The site on Prp, the ribosomal-processing cysteine protease of Lactobacillus equicursoris, poses a mixed chemical problem: a helical surface where hydrocarbon side chains lie among polar ones, bordered by a loop with exposed backbone. A binder has to cover it while making up for the water it displaces. All structures and outcomes here are computed, and none has been checked by experiment.

The target sequence is: MIKVRMKKSKNKVVLQASGHAMQAPKGQDIVCAAFSILWQHTLYNCNDAEERQDGQVDRITIPLRTENNLALCRAFHRSVEVLAGQYPDNLEFDYEQE

The starting binder, an 87-residue minibinder, is: HLRRYDFGGELTRREMREFIRNLAAVFMALVRGEPPEVVLAALDDMSRSSFEPRRDFARELADLLRRDPEEARRELVEFADDDFGPA

Binder helix 1 runs along the target from Y44 to I30, while helix 4 lies over target I30, A33 and I37. Every change is to the binder, and each step is compared with the running best.

The first step, V77->I + A87->V, makes predicted binding stronger. In helix 4, I77 keeps target D29 and I30 and trades A33 for Q28. In the tail, V87 rests against target H20, which alanine only grazed. Extra hydrocarbon plausibly improves the fit, but the pose also shifts, so neither change can be credited alone. Both carry forward.

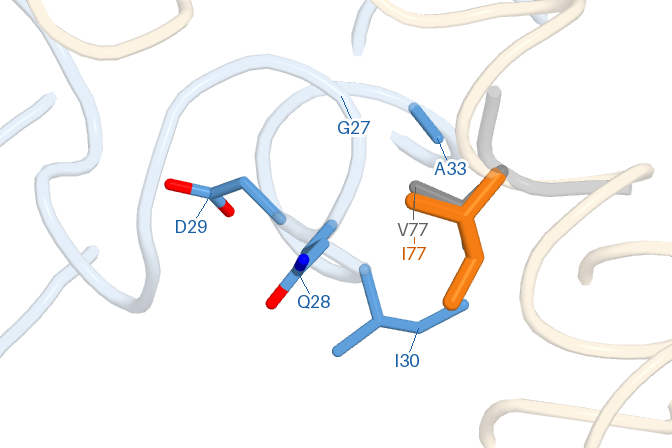
V77->I near target Q28, D29, I30 and A33, with the old side chain gray, the new one orange and target residues blue. Only one of the repeated predictions is pictured each time, with dashes for its possible hydrogen bonds; the description keeps to bonds found in a majority of the models.

With I20->V + D81->I + F84->H + P86->A, predicted binding is weaker. V20 keeps target Q40 and H41, but I81 trades a hydrogen bond to the target G27 backbone for contact with C32 and A33. Binder F84 had lain against target I2, A17 and F35, and binder P86 against target P25, K26 and D29; neither replacement finds a steady partner. Losing that coverage may be the cost.

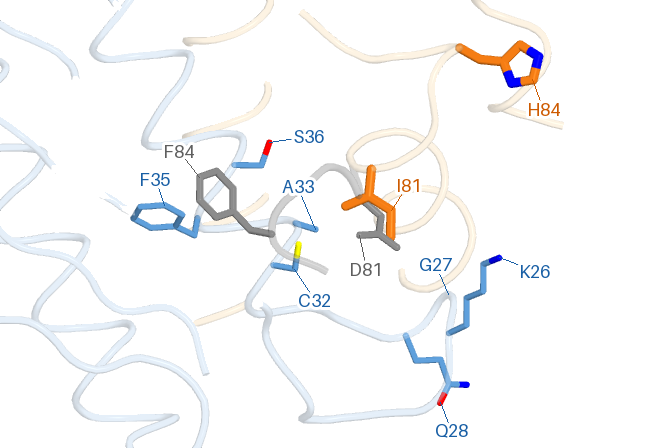
D81->I and F84->H near target G27, C32, A33 and F35.

Next comes E78->L + D82->G, and predicted binding is weaker. Both sit in helix 4. L78 still touches target G27, but the backbone hydrogen bond there disappears, and G82 cannot make aspartate's bond to target S36. The pose shifts, perhaps because these polar links are gone or because glycine loosens the helix.

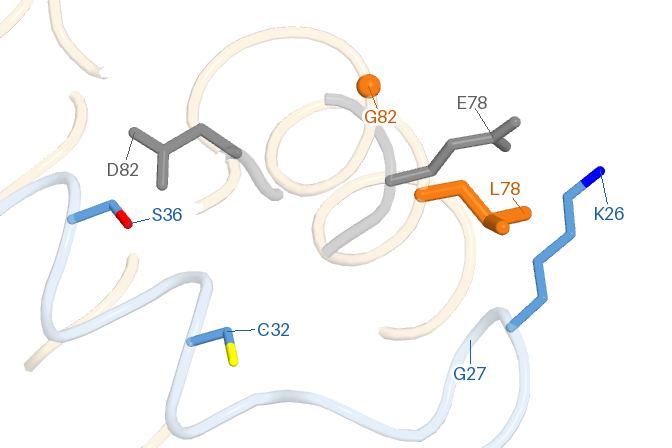
E78->L and D82->G near target G27 and S36.

P35->S leaves predicted binding about the same. This binder loop position has no steady target contact as either residue. Binder D81 lets go of target G27, at no evident cost, and proline stays.

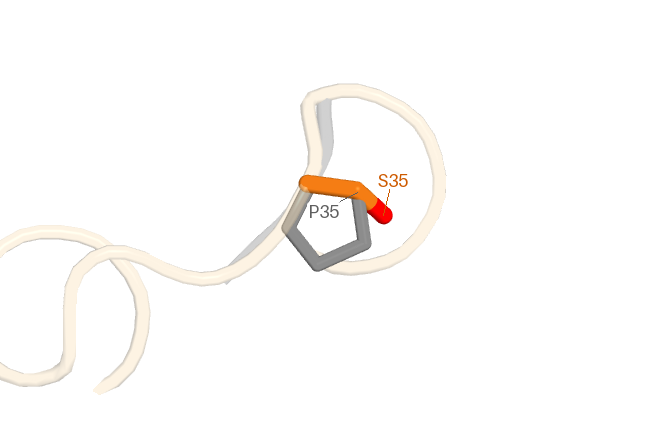
P35->S, with no target residue close enough to draw.

After A80->R, predicted binding is far weaker. The helix 4 alanine sat against target A33 and I37, and with arginine no reliable pose emerges. A long, charged side chain probably cannot be accommodated against that nonpolar patch.

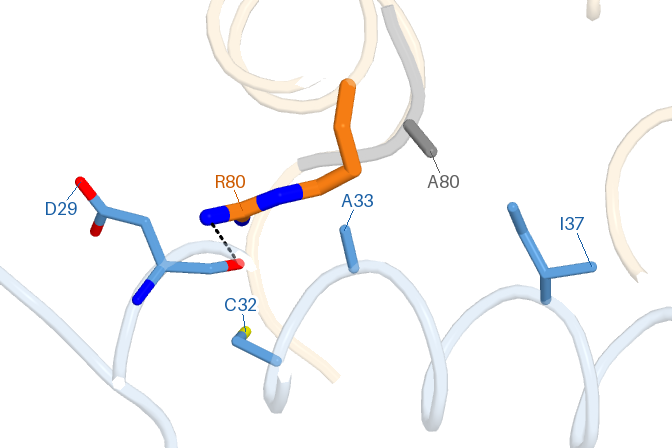
A80->R near target A33 and I37.

P86->V gives stronger predicted binding. This tail position leaves target P25, K26 and D29 to lie against S36 and W39, with a backbone hydrogen bond to S36. Valine has the backbone NH that proline lacks and allows other conformations, which may let the tail settle here. Binder F84 also gains target I37. V86 joins the running best.

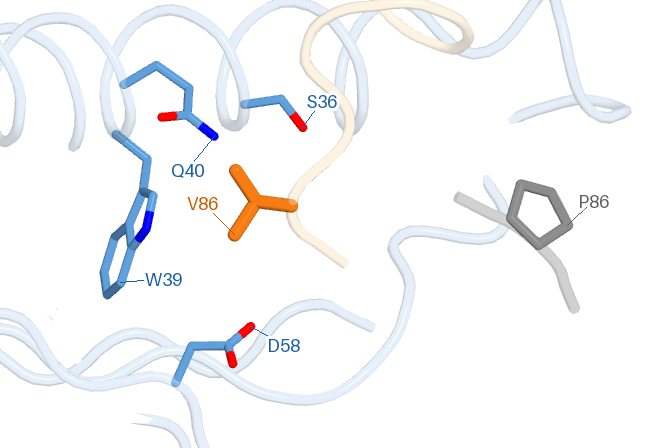
P86->V near target S36, W39, Q40 and D58, with the old binder laid onto the new pose.

Predicted binding hardly moves with E78->Q. Either side chain only brushes target G27, so the charge seems unimportant in this pose. Binder V87 picks up target F35, but the change is not kept.

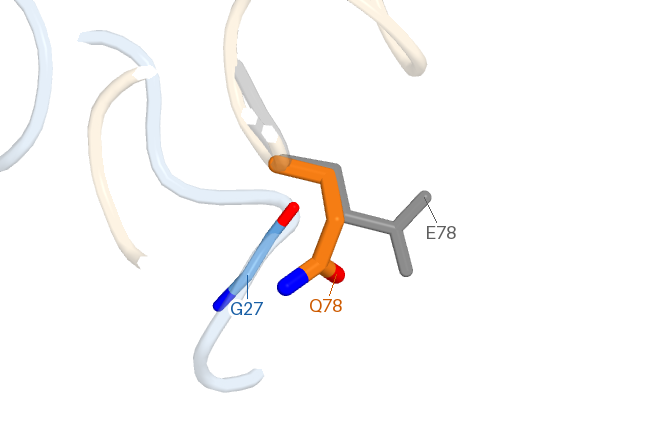
E78->Q beside target G27.

I77->K makes predicted binding much weaker. Isoleucine covered the target stretch from G27 to I30, plus A33, whereas the lysine design cannot be placed with confidence. The likely problem is replacing compact hydrocarbon with a flexible, charged chain, even with target D29 nearby.

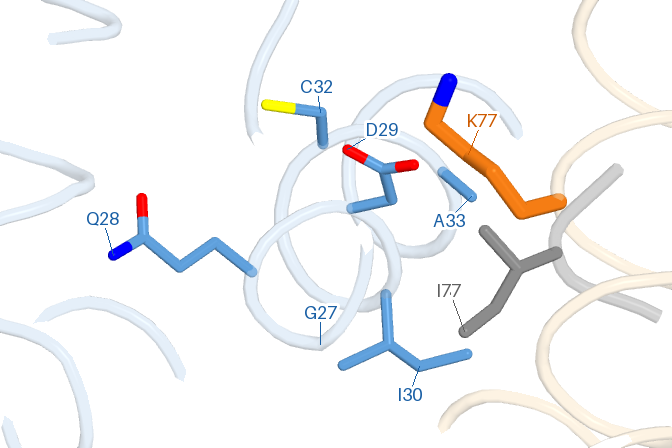
I77->K near target G27, Q28, D29, I30 and A33.

For R21->Q + F27->E + M28->L + G85->A, predicted binding is far weaker. No dependable pose remains to inspect. Previously, binder R21 touched target H41, F27 covered I30, A33, A34 and I37, M28 reached L38, S79 and V82, and G85 skimmed S36. A carboxylate in phenylalanine's nonpolar seat is the obvious suspect, though the step does not isolate it.

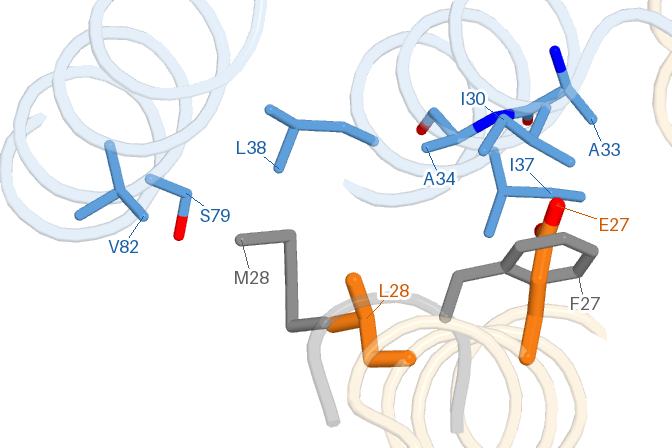
F27->E and M28->L near target I30, A33, A34, I37, L38, S79 and V82.

On its own, F27->W leaves predicted binding far weaker. The model finds no convincing arrangement for the complex. Tryptophan is still largely hydrophobic, so its broad, rigid rings are probably too much for the space over target A33 and A34.

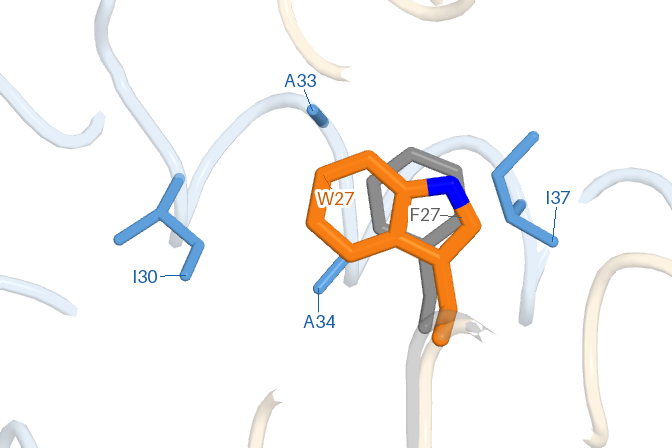
F27->W near target I30, A33, A34 and I37.

Predicted binding is stronger with I20->L. Both isomers contact target Q40, H41 and Y44 from helix 1, and binder R17 now gains a backbone hydrogen bond to target N45. Leucine branches farther from the backbone and favors helices more, which may seat this segment better. L20 is kept.

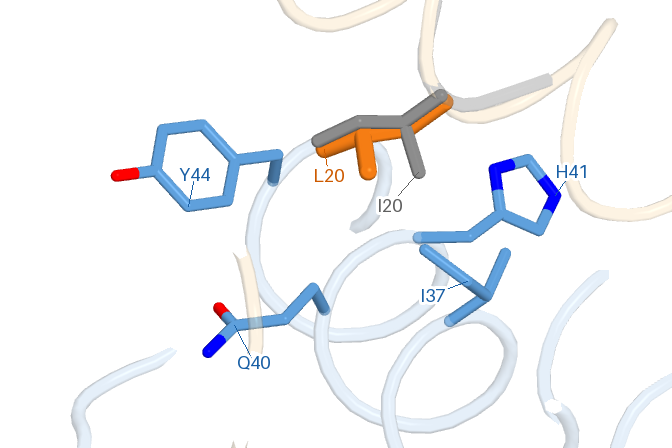
I20->L near target I37, Q40, H41 and Y44.

R17->A + D81->Q produces no real difference in predicted binding. Binder A17 loses arginine's hydrogen bond to the target Y44 backbone, but still touches Y44 and keeps its backbone bond to N45. Q81 hydrogen-bonds to the backbone of target G27, Q28 and D29. Gains and losses may cancel, or both may be small. Neither change is adopted here.

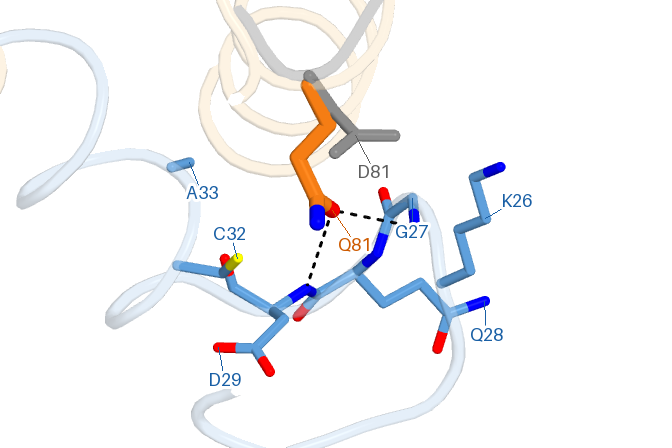
D81->Q near target G27, Q28, D29 and A33.

With R17->N + L23->M, predicted binding is essentially unchanged. N17 gives up target Y44 but retains N45, while M23 lies against target I37 just as leucine did. Helix 1 seems to tolerate both, and the running best stands.

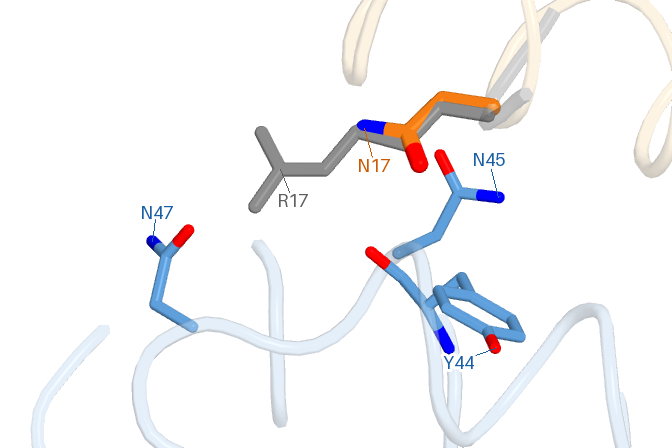
R17->N near target Y44, N45 and N47.

M16->E + R73->A makes predicted binding far weaker. In helix 1, methionine lay against target Y44, which glutamate hardly reaches. In helix 4, alanine loses arginine's contact with target I30. Binder F27, A80 and F84 also shed contacts. Uncovering both ends of the site may unsettle the middle, but the blame cannot be divided.

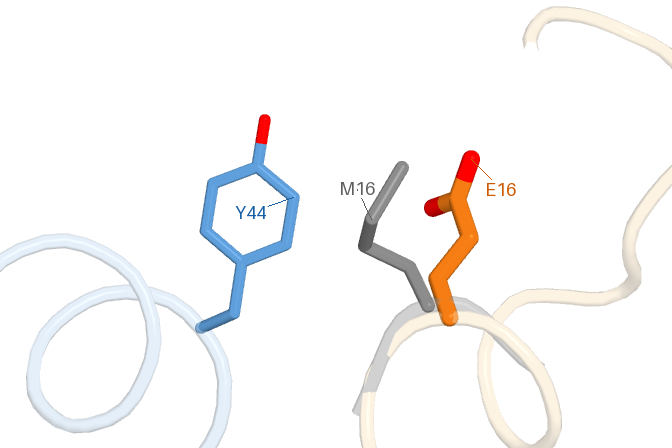
M16->E beside target Y44.

The combination G8->R + R17->A + F27->M + L43->I yields stronger predicted binding. R8 reaches from a binder loop to hydrogen-bond with target Y44, where glycine had no steady contact. Binder A17 keeps target Y44 and N45, and binder R13 gains a bond to the target L43 backbone. M27, nonpolar and flexible, holds target A33, A34 and I37 but releases I30, which binder V31 picks up. Binder I43, in helix 2, stays off the interface. All four carry forward, with no way to single one out.

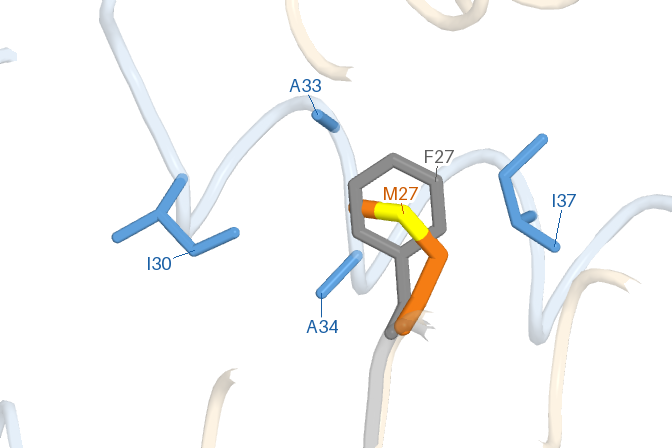
F27->M near target I30, A33, A34 and I37.

Predicted binding stays level after D81->Q + G85->A. Q81 again bonds to the backbone of target G27, Q28 and D29, while A85 only grazes S36 and Q40. Such bonds may merely replace ones the loop made with water. The pair is dropped.

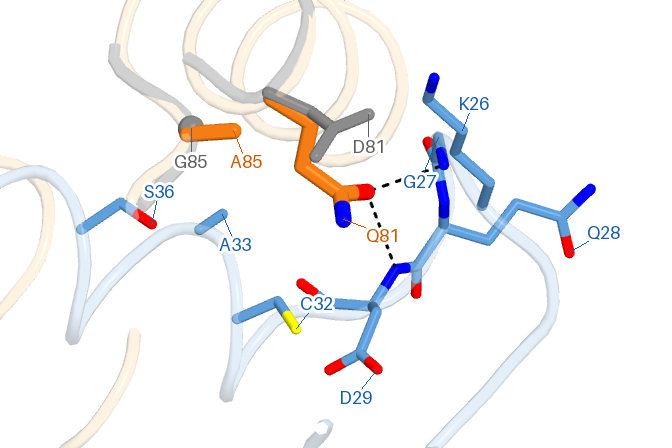
D81->Q and G85->A near target G27, Q28, D29 and S36.

A80->I has little effect on predicted binding. Isoleucine meets the same target A33 and I37, while binder F84 loses target Q40. There is apparently room for more hydrocarbon, so arginine's trouble here was more likely charge or length. Alanine stays.

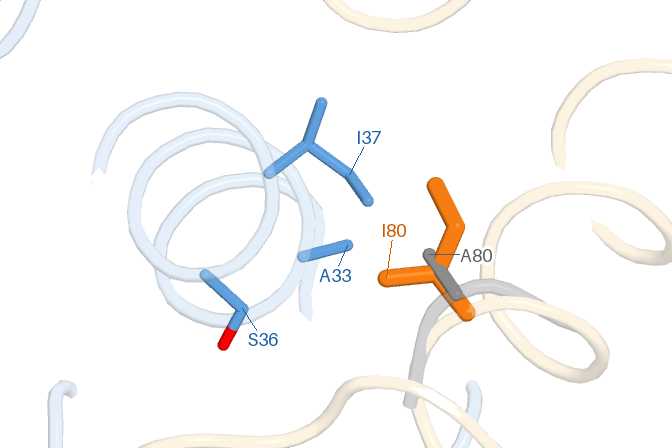
A80->I near target A33, S36 and I37.

D81->Q alone leaves predicted binding about where it was. Aspartate skimmed target K26 and G27; glutamine touches A33, this time without the backbone hydrogen bonds. Those bonds therefore look unreliable, and D81 remains.

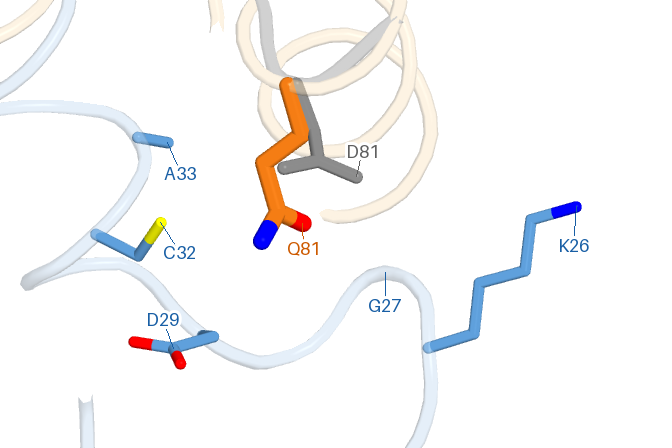
D81->Q near target K26, G27, D29 and A33.

The best design overall carries G8->R + R17->A + I20->L + F27->M + L43->I + V77->I + P86->V + A87->V. Its modelled interface is confident, and its predicted binding is far stronger than the starting binder's.

Its sequence is: HLRRYDFRGELTRREMAEFLRNLAAVMMALVRGEPPEVVLAAIDDMSRSSFEPRRDFARELADLLRRDPEEARRELIEFADDDFGVV

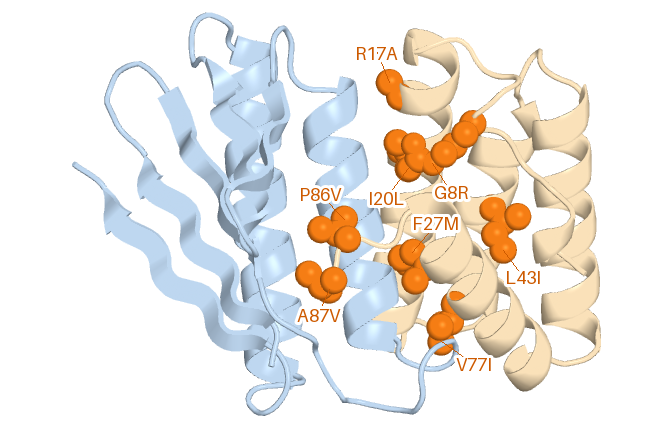
The final complex, with the target pale blue, the binder pale orange and side chains that differ from the start as orange spheres.

For this target, the predictions favor nonpolar cover over its I30, A33, A34 and I37. That means methionine or phenylalanine at binder 27, isoleucine at 77 and alanine or isoleucine at 80, flanked by binder L23, V31 and F84. Binder M28 extends the cover to target L38 and V82, although its contribution is never isolated.

Around target Q40, H41 and Y44, they favor leucine at binder 20, with M16 retained and R8 and R13 supplying hydrogen bonds; binder 17 need not be long. In the tail, they favor valine at 86 against target S36 and W39, accompanied by V87 against target I2 and F35.

The changes to avoid, by these predictions, are tryptophan at binder 27, lysine at 77 and arginine at 80. Glutamate at 16 or 27, alanine at 73 and histidine at 84 are suspect, but appear only in combinations. Glutamine at binder 78 or 81, beside the target's loop, brings no predicted gain.